# Fitting a nanobody to the strands and loop of a PEGA domain

A site built from β-strands poses a double chemical problem. Its exposed backbone groups need well-aligned hydrogen-bond partners to replace water, while the side chains between them need a complementary shape. Here that site, several strands and a short loop, belonged to a PEGA domain-containing protein from Xanthocytophaga.

Target sequence: MATPITISAFSDSGWVKVYINGDKVLHGSGTATIELDNGIHFLTYFVQGLPGDNYSVAIVDPPAELWAVKGNLKLNHTTGQHGITI

Starting nanobody: QVQLVETGGGLVQAGGSLRLSCVASGGTFIISSVGWFRQAPGKERDFVAGILFIGDRTYYQDSVKGRFTISRDNAKNTVYLQMNSLKPEDTAVYYCKAGVSLRRGGPQSYHVWGRGTLVTVSS

Here is the predicted structure of the unmutated complex.
């Protein structure tokens, strides 16, 4: 069984990339929907830009998997990871 | 570790109201989302309402739209579910689920479940 997951990402500079299990699903600000099978998955994000740039990455659907990160860059980049269990 | 505790459950007559609270504690963390779920005896756990803290986007199951309202108070690390016009079919154990990350523990995040609170709506 596969569950559709909708991911939204934004950065002031537009340099944001999002991966699920090593596969790139977003390049730049925008949204993407992918299907995940039952099990454990990892969302990894990378943001580059200027100090002070705002960014966000979120799971916006389904409601069962809601999650977000929001911040501003302290240096030229940041990265993070979120575990998803379907 | 982060713990979620639901409060505010109880017995109420049909047409009545209850306010549930989901309180997070146990260390230094950032909450990004909370969802409310409910499970009636012999049923699967079903989504009820959710809030994504970025933009305060809210989500509701169709059967509760217009009757339930999800909101939050960041100063208290608390999310509320205001339940109005309650019906016997709303009877269930209500659970909150939060998306969390540790402030100083690196760039990782995960979900945490609460223990649940019973809501009984009598006819």
């Amino acid at each position: 069984m596969a569950t559709p997951i909708t991911i939204s990402a934004f950065s002031d500079s537009g340099w944001v990339k999002v991966y699920i299990n090593g596969d790139k699903v977003l390049h730049g600000s925008g949204t993407a929907t992918i299907e995940l099978d039952n099990g454990i998955h990892f969302l990894t994000y990378f943001v580059q830009g200027l100090p002070g740039d705002n960014y966000s990455v979120a799971i916006v659907d389904p409601p069962a998997e809601l999650w977000a990160v929001k911040g501003n860059l302290k240096l030229n980049h940041t990265t993070g990871q979120h575990g998803i269990t379907i | 570790q982060v713990q979620l505790v639901e409060t505010g459950g109880g017995l109420v007559q049909a047409g009545g109201s209850l306010r549930l609270s989901c309180v997070a504690s146990g260390g230094t963390f950032i909450i990004s989302s909370v969802g409310w779920f409910r499970q009636a005896p012999g049923k699967e756990r079903d989504f009820v309402a959710g809030i994504l803290f970025i933009g305060d986007r809210t989500y509701y199951q169709d059967s509760v739209k217009g009757r339930f309202t999800i909101s939050r108070d960041n100063a208290k690390n608390t999310v509320y579910l205001q339940m109005n016009s309650l019906k016997p079919e709303d009877t269930a154990v209500y659970y909150c689920k939060a998306g969390v990350s540790l402030r100083r523990g690196g760039p990782q995040s995960y979900h945490v479940w609460g223990r649940g609170t019973l809501v009984t709506v009598s006819s």

Every structure and outcome here was computed, and none was measured. Residues are numbered sequentially along each chain, not by an antibody scheme. Every edit was made in the binder, on the current lead, meaning the best design up to that point.

At the start, the binder's three variable loops, CDR1 to CDR3, met the target's P63–L66 loop and nearby strands. Binder framework residues F37 and F47 rested against target A64 and P63, respectively.

## Around target W67 and A68

Trial 1 made L52→Y + R57→M in CDR2. L52 had nestled against target V60, L66 and W67, while R57 grazed target V60. The variant scored below the starting design. It could not be placed confidently on the target, so its contacts were unknown. A rigid tyrosine ring may have been too large for the leucine's nonpolar niche, although the lost arginine could also have mattered.

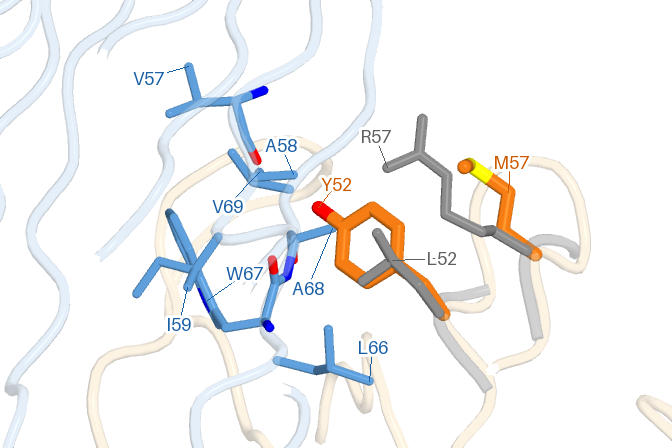
L52→Y + R57→M overlaid on the earlier pose near target L66 and W67, with old side chains gray, new ones orange and target residues blue. In every panel, a dashed line is a polar contact in that particular model; some don't hold up in repeat predictions, and the text doesn't count them.

Trial 2 combined F29→V + I54→L. F29 had no lasting contact with the target, and I54 lay against target A68 and K70. The modelled interface improved greatly, and this became the current lead. V29 also stayed clear of the target, while L54 kept the old contacts and added target S56. Leucine branches farther from the backbone than isoleucine, which plausibly helped it reach across the strands, but neither edit was tested alone.

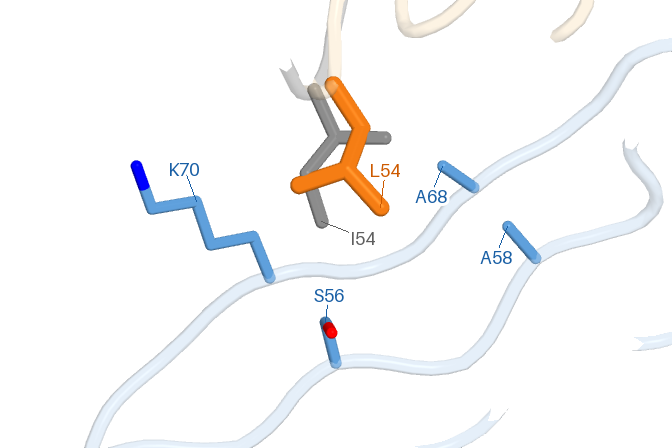
I54→L beside target S56, A58, A68 and K70.

Trial 3 introduced G99→P in CDR3, where the glycine had made no consistent contact. The design scored above the current lead and replaced it. P99 settled against target W67, while binder S109 stopped packing against that residue. Proline probably offered the indole ring a compact nonpolar partner, and it may also have stiffened the loop.

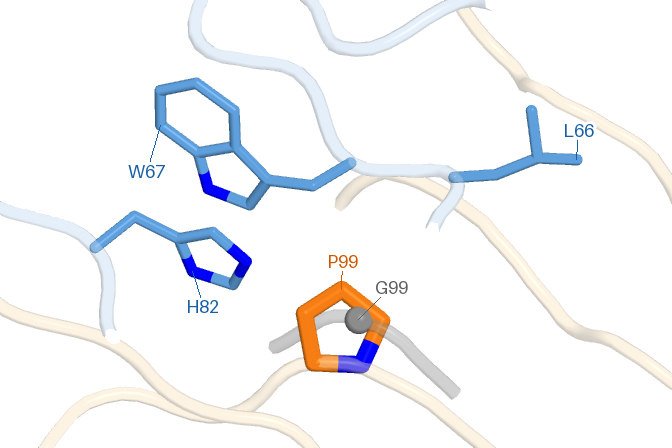
G99→P with target L66, W67 and H82.

## Along the backbone from target V60 to K70

Trial 4 paired S33→V + I51→T. S33 had touched target L66 and hydrogen-bonded to its backbone, whereas I51 only brushed that residue. The modelled interface deteriorated sharply, and no reliable pose emerged. Branched valine may have crowded the serine's place, or polar threonine may have disturbed the packing beneath CDR2.

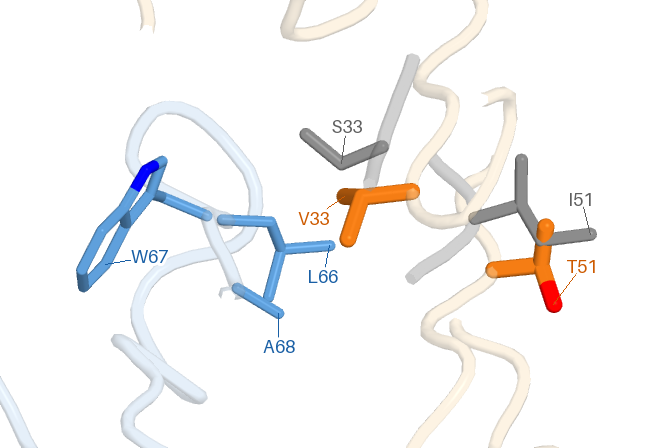
S33→V + I51→T near target L66, W67 and A68.

Trial 5 tested S32→L + K97→R. S32 had sat against target A68 and hydrogen-bonded to its backbone. K97 had bonded to the backbone of target A64 and formed a salt bridge with target E65. The pair scored below the current lead. R97 preserved both interactions, L32 touched target A68, V69 and K70 without the hydrogen bond, and binder Q108 gained a bond to target Q81. The broader packing may not have repaid the loss of the serine hydroxyl, though arginine's bulk was another possible cost.

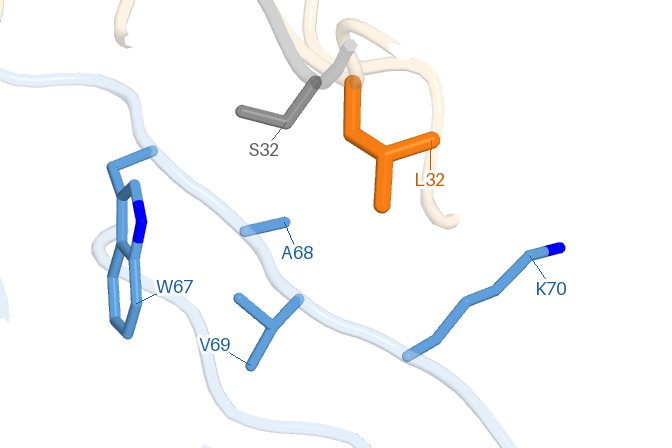
S32→L alongside target W67, A68, V69 and K70.

In trial 6, S32→V + G50→Y replaced the same serine at target A68 and a glycine in marginal contact with target L66. The result fell far below the current lead, with no dependable placement. Valine cannot supply a side-chain hydrogen bond, and a tyrosine ring may have found no room where glycine had been.

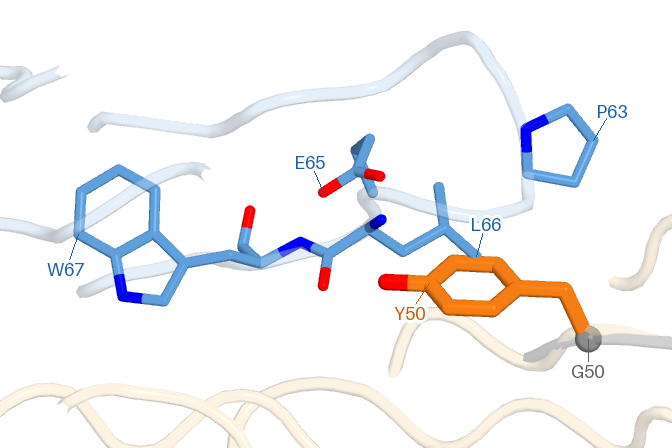
G50→Y superimposed on the earlier pose, with target P63, E65, L66 and W67.

Trial 7 made S33→N + Y59→E. S33 had bonded to the backbone of target L66, and Y59 to that of target V60 while leaning on target P63 and L66. The modelled interface deteriorated greatly. N33 retained the serine's contacts, but E59 merely skimmed target P63, and binder L52 lost its packing against target V60, L66 and W67. New hydrogen bonds from binder R57 to the target V60 backbone and binder H111 to target H82 did not compensate. The pattern suggested that the tyrosine had supported a wider hydrophobic cluster.

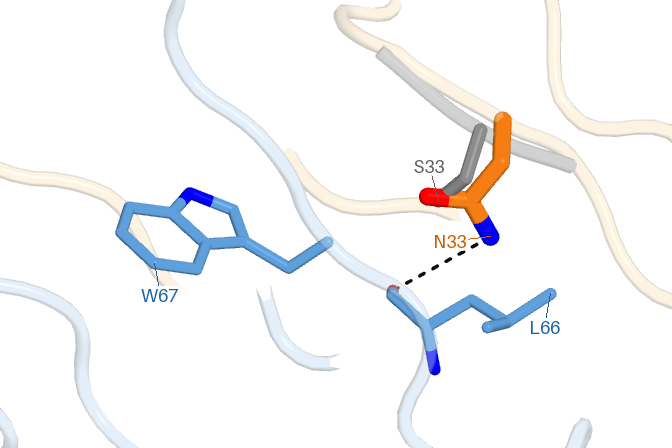
S33→N next to target L66 and W67.

## The target Q81 strand and the surface facing CDR1 and CDR2

Trial 8 changed CDR3 with Q108→V + S109→R. Q108 had made only slight contact with target Q81. S109 had hydrogen-bonded to target W67 and H82 and paired its backbone with those of target Q81 and G83. This variant scored far below the current lead, and its pose was uncertain. Arginine's size seemed a likely cause, since strand pairing needs two backbones to approach closely, but this trial could not separate the edits.

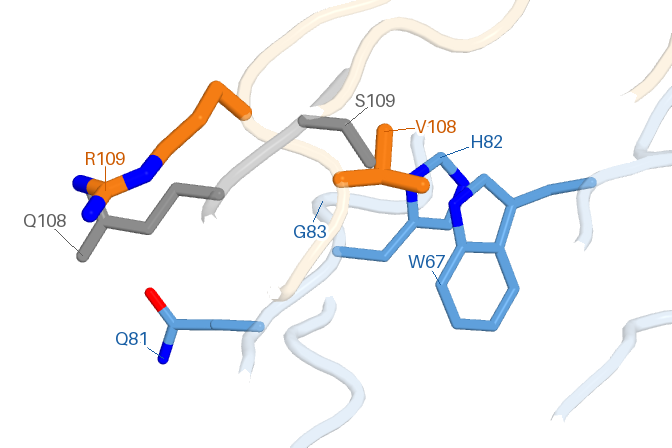
Q108→V + S109→R laid over the earlier pose beside target W67, Q81, H82 and G83.

Trial 9 applied S32→L + L54→I, changing the serine bonded to target A68 and the leucine that spanned target S56, A68 and K70. The modelled interface deteriorated. L32 again exchanged a hydrogen bond for broader packing, and binder Q108 again bonded to target Q81, while I54 no longer reached target S56. Either loss could have contributed, consistent with trials 2 and 5.

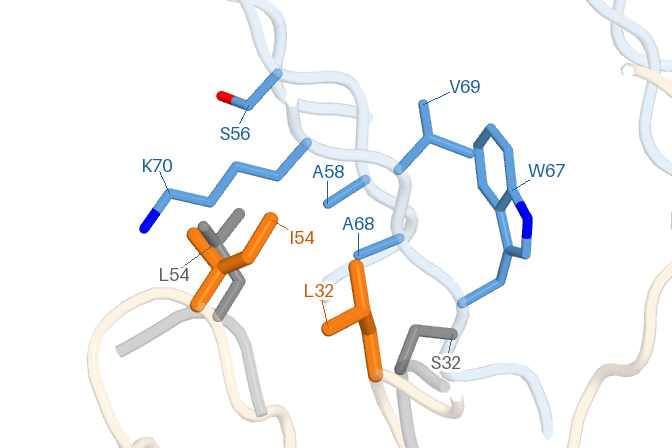
S32→L + L54→I with target S56, A68, V69 and K70.

Trial 10 brought together G50→R + Y59→S. G50 had scarcely met target L66, while Y59 engaged target V60, P63 and L66. The design ended far below the current lead and yielded no trustworthy pose. It may have suffered both from crowding a charged group against a nonpolar patch and from removing the ring that covered that patch.

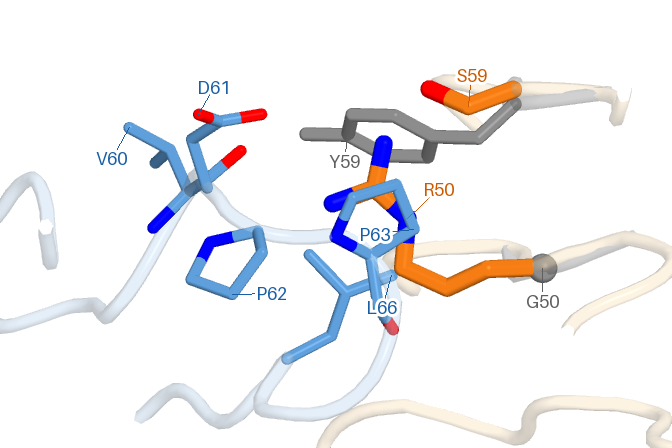
G50→R + Y59→S overlaid on the earlier pose near target V60, P63 and L66.

Trial 11 made P107→S, at a residue whose backbone hydrogen-bonded to that of target Q81. The modelled interface was essentially unchanged, and proline stayed. S107 kept the bond, and binder Q108 added one to target Q81. A contact made through the main chain probably depended little on which of these small side chains was attached.

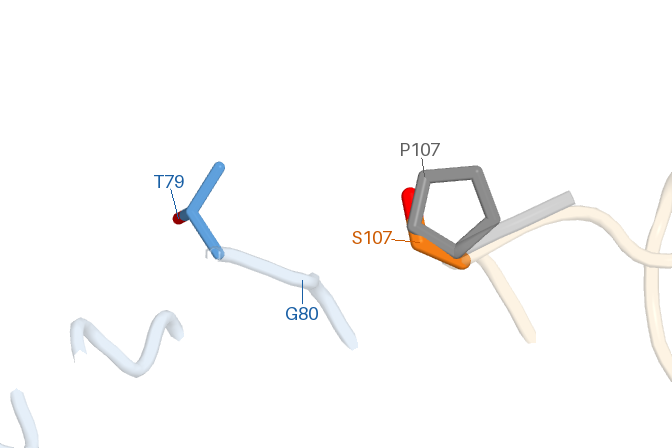
P107→S beside target T79 and G80.

Trial 12 tested Y59→R alone, replacing the tyrosine that bonded to the target V60 backbone and covered target P63 and L66. It scored below the current lead. R59 maintained the bond and the target P63 contact and gained a salt bridge with target D61, but it lost target L66. Salt bridges near solvent often contribute little, and this one apparently could not replace the aromatic packing.

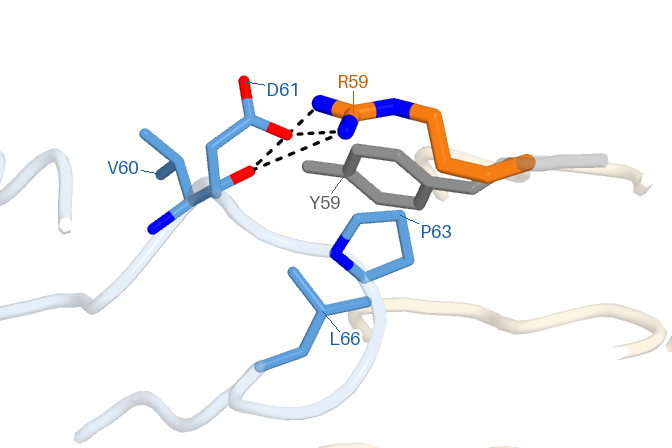
Y59→R with target V60, D61, P63 and L66.

Trial 13 combined T58→L + Q108→V. T58 had no regular partner on the target, and Q108 lightly touched target Q81. The modelled interface improved, and both edits entered the current lead. L58 remained out of steady contact, whereas V108 packed against target Q81. Valine favors an extended backbone and may have supported the strand pairing on either side, though an indirect effect of L58 was possible. The result also pointed to S109→R as the likelier problem in trial 8.

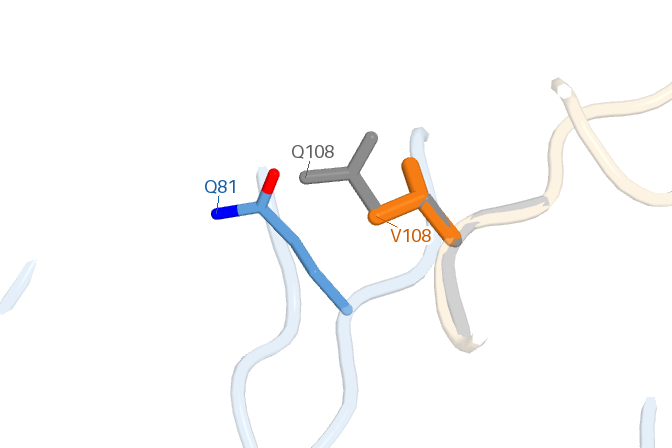
Q108→V next to target Q81.

## The target P63–L66 loop and nearby strands

Trial 14 introduced S33→R + G50→N. Both old residues faced target L66, the serine bonding to its backbone and the glycine hardly reaching it. The variant scored far below the current lead and could not be positioned with confidence. As in other trials that enlarged these positions, crowding was a plausible explanation.

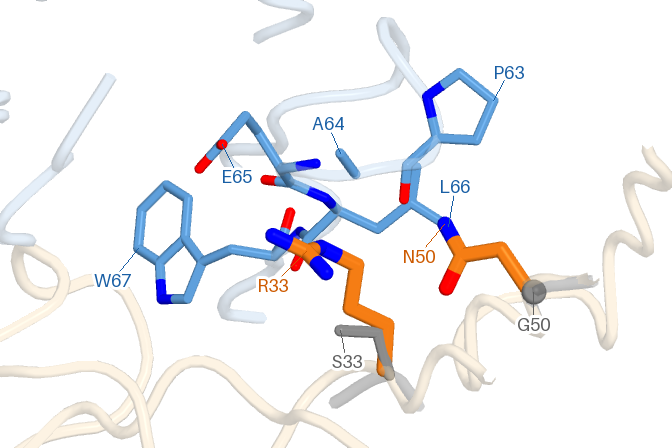
S33→R + G50→N superimposed on the earlier pose along target P63 to W67.

Trial 15 made I30→T + S33→A. I30 had no persistent contact, and S33 both touched and hydrogen-bonded to target L66. The design scored about level with the current lead and was not adopted. T30 made no steady contact either, and A33 kept the packing without the bond. Small size therefore appeared to matter more than the hydroxyl at binder position 33.

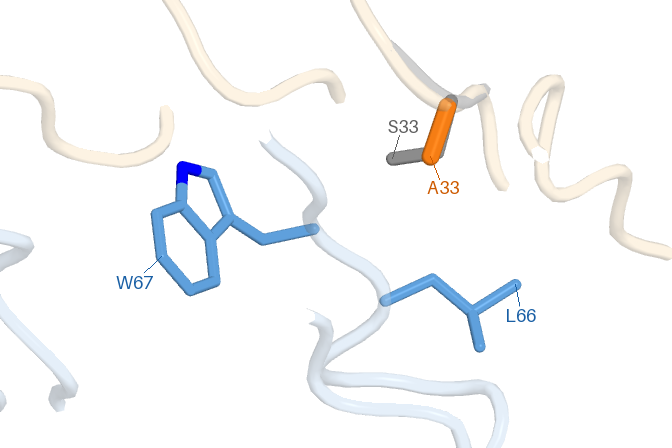
S33→A beside target L66 and W67.

Trial 16 repeated P107→S, now next to binder V108, with the proline still paired to the target Q81 backbone. The modelled interface held steady, and the current lead was retained. S107 made the same main-chain bond, again suggesting that the proline ring was dispensable.

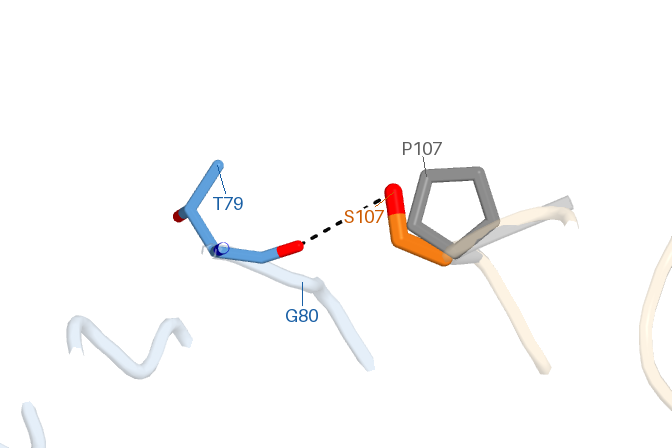
P107→S near target T79 and G80.

In trial 17, Y59→I replaced the ring that lay on target P63 and L66 and the hydroxyl that reached target V60. The modelled interface deteriorated severely, leaving no credible pose. Hydrophobicity alone seemed insufficient, as isoleucine is shorter than tyrosine and its side chain cannot donate a hydrogen bond. Arginine, which had the reach and a donor, had cost less.

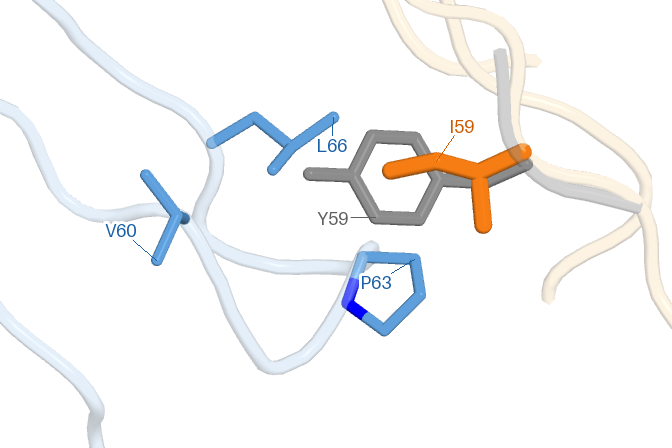
Y59→I laid over the earlier pose with target V60, P63 and L66.

Trial 18 tested K97→N, at the lysine that bonded to the target A64 backbone and paired with target E65. It scored far below the current lead, and no reliable contacts could be assigned. Neutral asparagine could not form the salt bridge and was probably too short to reach the backbone.

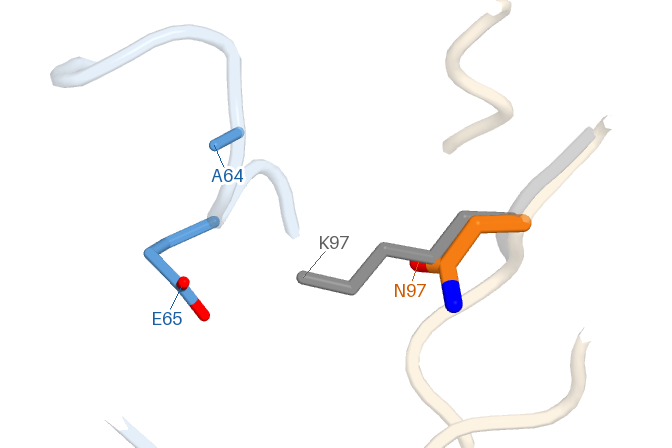
K97→N overlaid on the earlier pose beside target A64 and E65.

## The whole interface

The best design came from trial 13 and carried F29→V + I54→L + T58→L + G99→P + Q108→V. It scored far above the starting nanobody, and its interface was predicted with confidence.

Final sequence: QVQLVETGGGLVQAGGSLRLSCVASGGTVIISSVGWFRQAPGKERDFVAGILFLGDRLYYQDSVKGRFTISRDNAKNTVYLQMNSLKPEDTAVYYCKAPVSLRRGGPVSYHVWGRGTLVTVSS

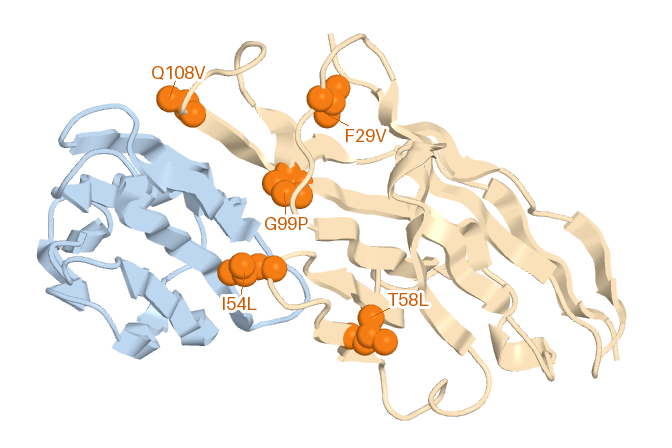
The final complex, with the target pale blue, the binder pale orange and side chains that differ from the start shown as orange spheres.

The predictions favored a binder that satisfied the target's exposed backbone. That meant serine at binder position 32 facing target A68, tyrosine at 59 bonding to target V60 while covering target P63 and L66, and lysine at 97 serving target A64 and E65. In CDR3, it meant backbone pairing with target Q81 and G83, with serine at 109 and either proline or serine at 107.

Around those bonds, the predictions favored nonpolar side chains of modest size: binder L52 and P99 at target W67, binder L54 reaching target S56, and binder V108 at target Q81. Of these, only P99 was tested alone, and the framework contacts of binder F37 and F47 were never varied. The models also preferred designs that stayed small near target L66, with glycine at binder position 50 and serine or alanine at 33. They disfavored designs that added bulk at binder positions 33, 50, 52 or 109, or gave up the hydroxyl at 32, the tyrosine at 59 or the long, positively charged side chain at 97.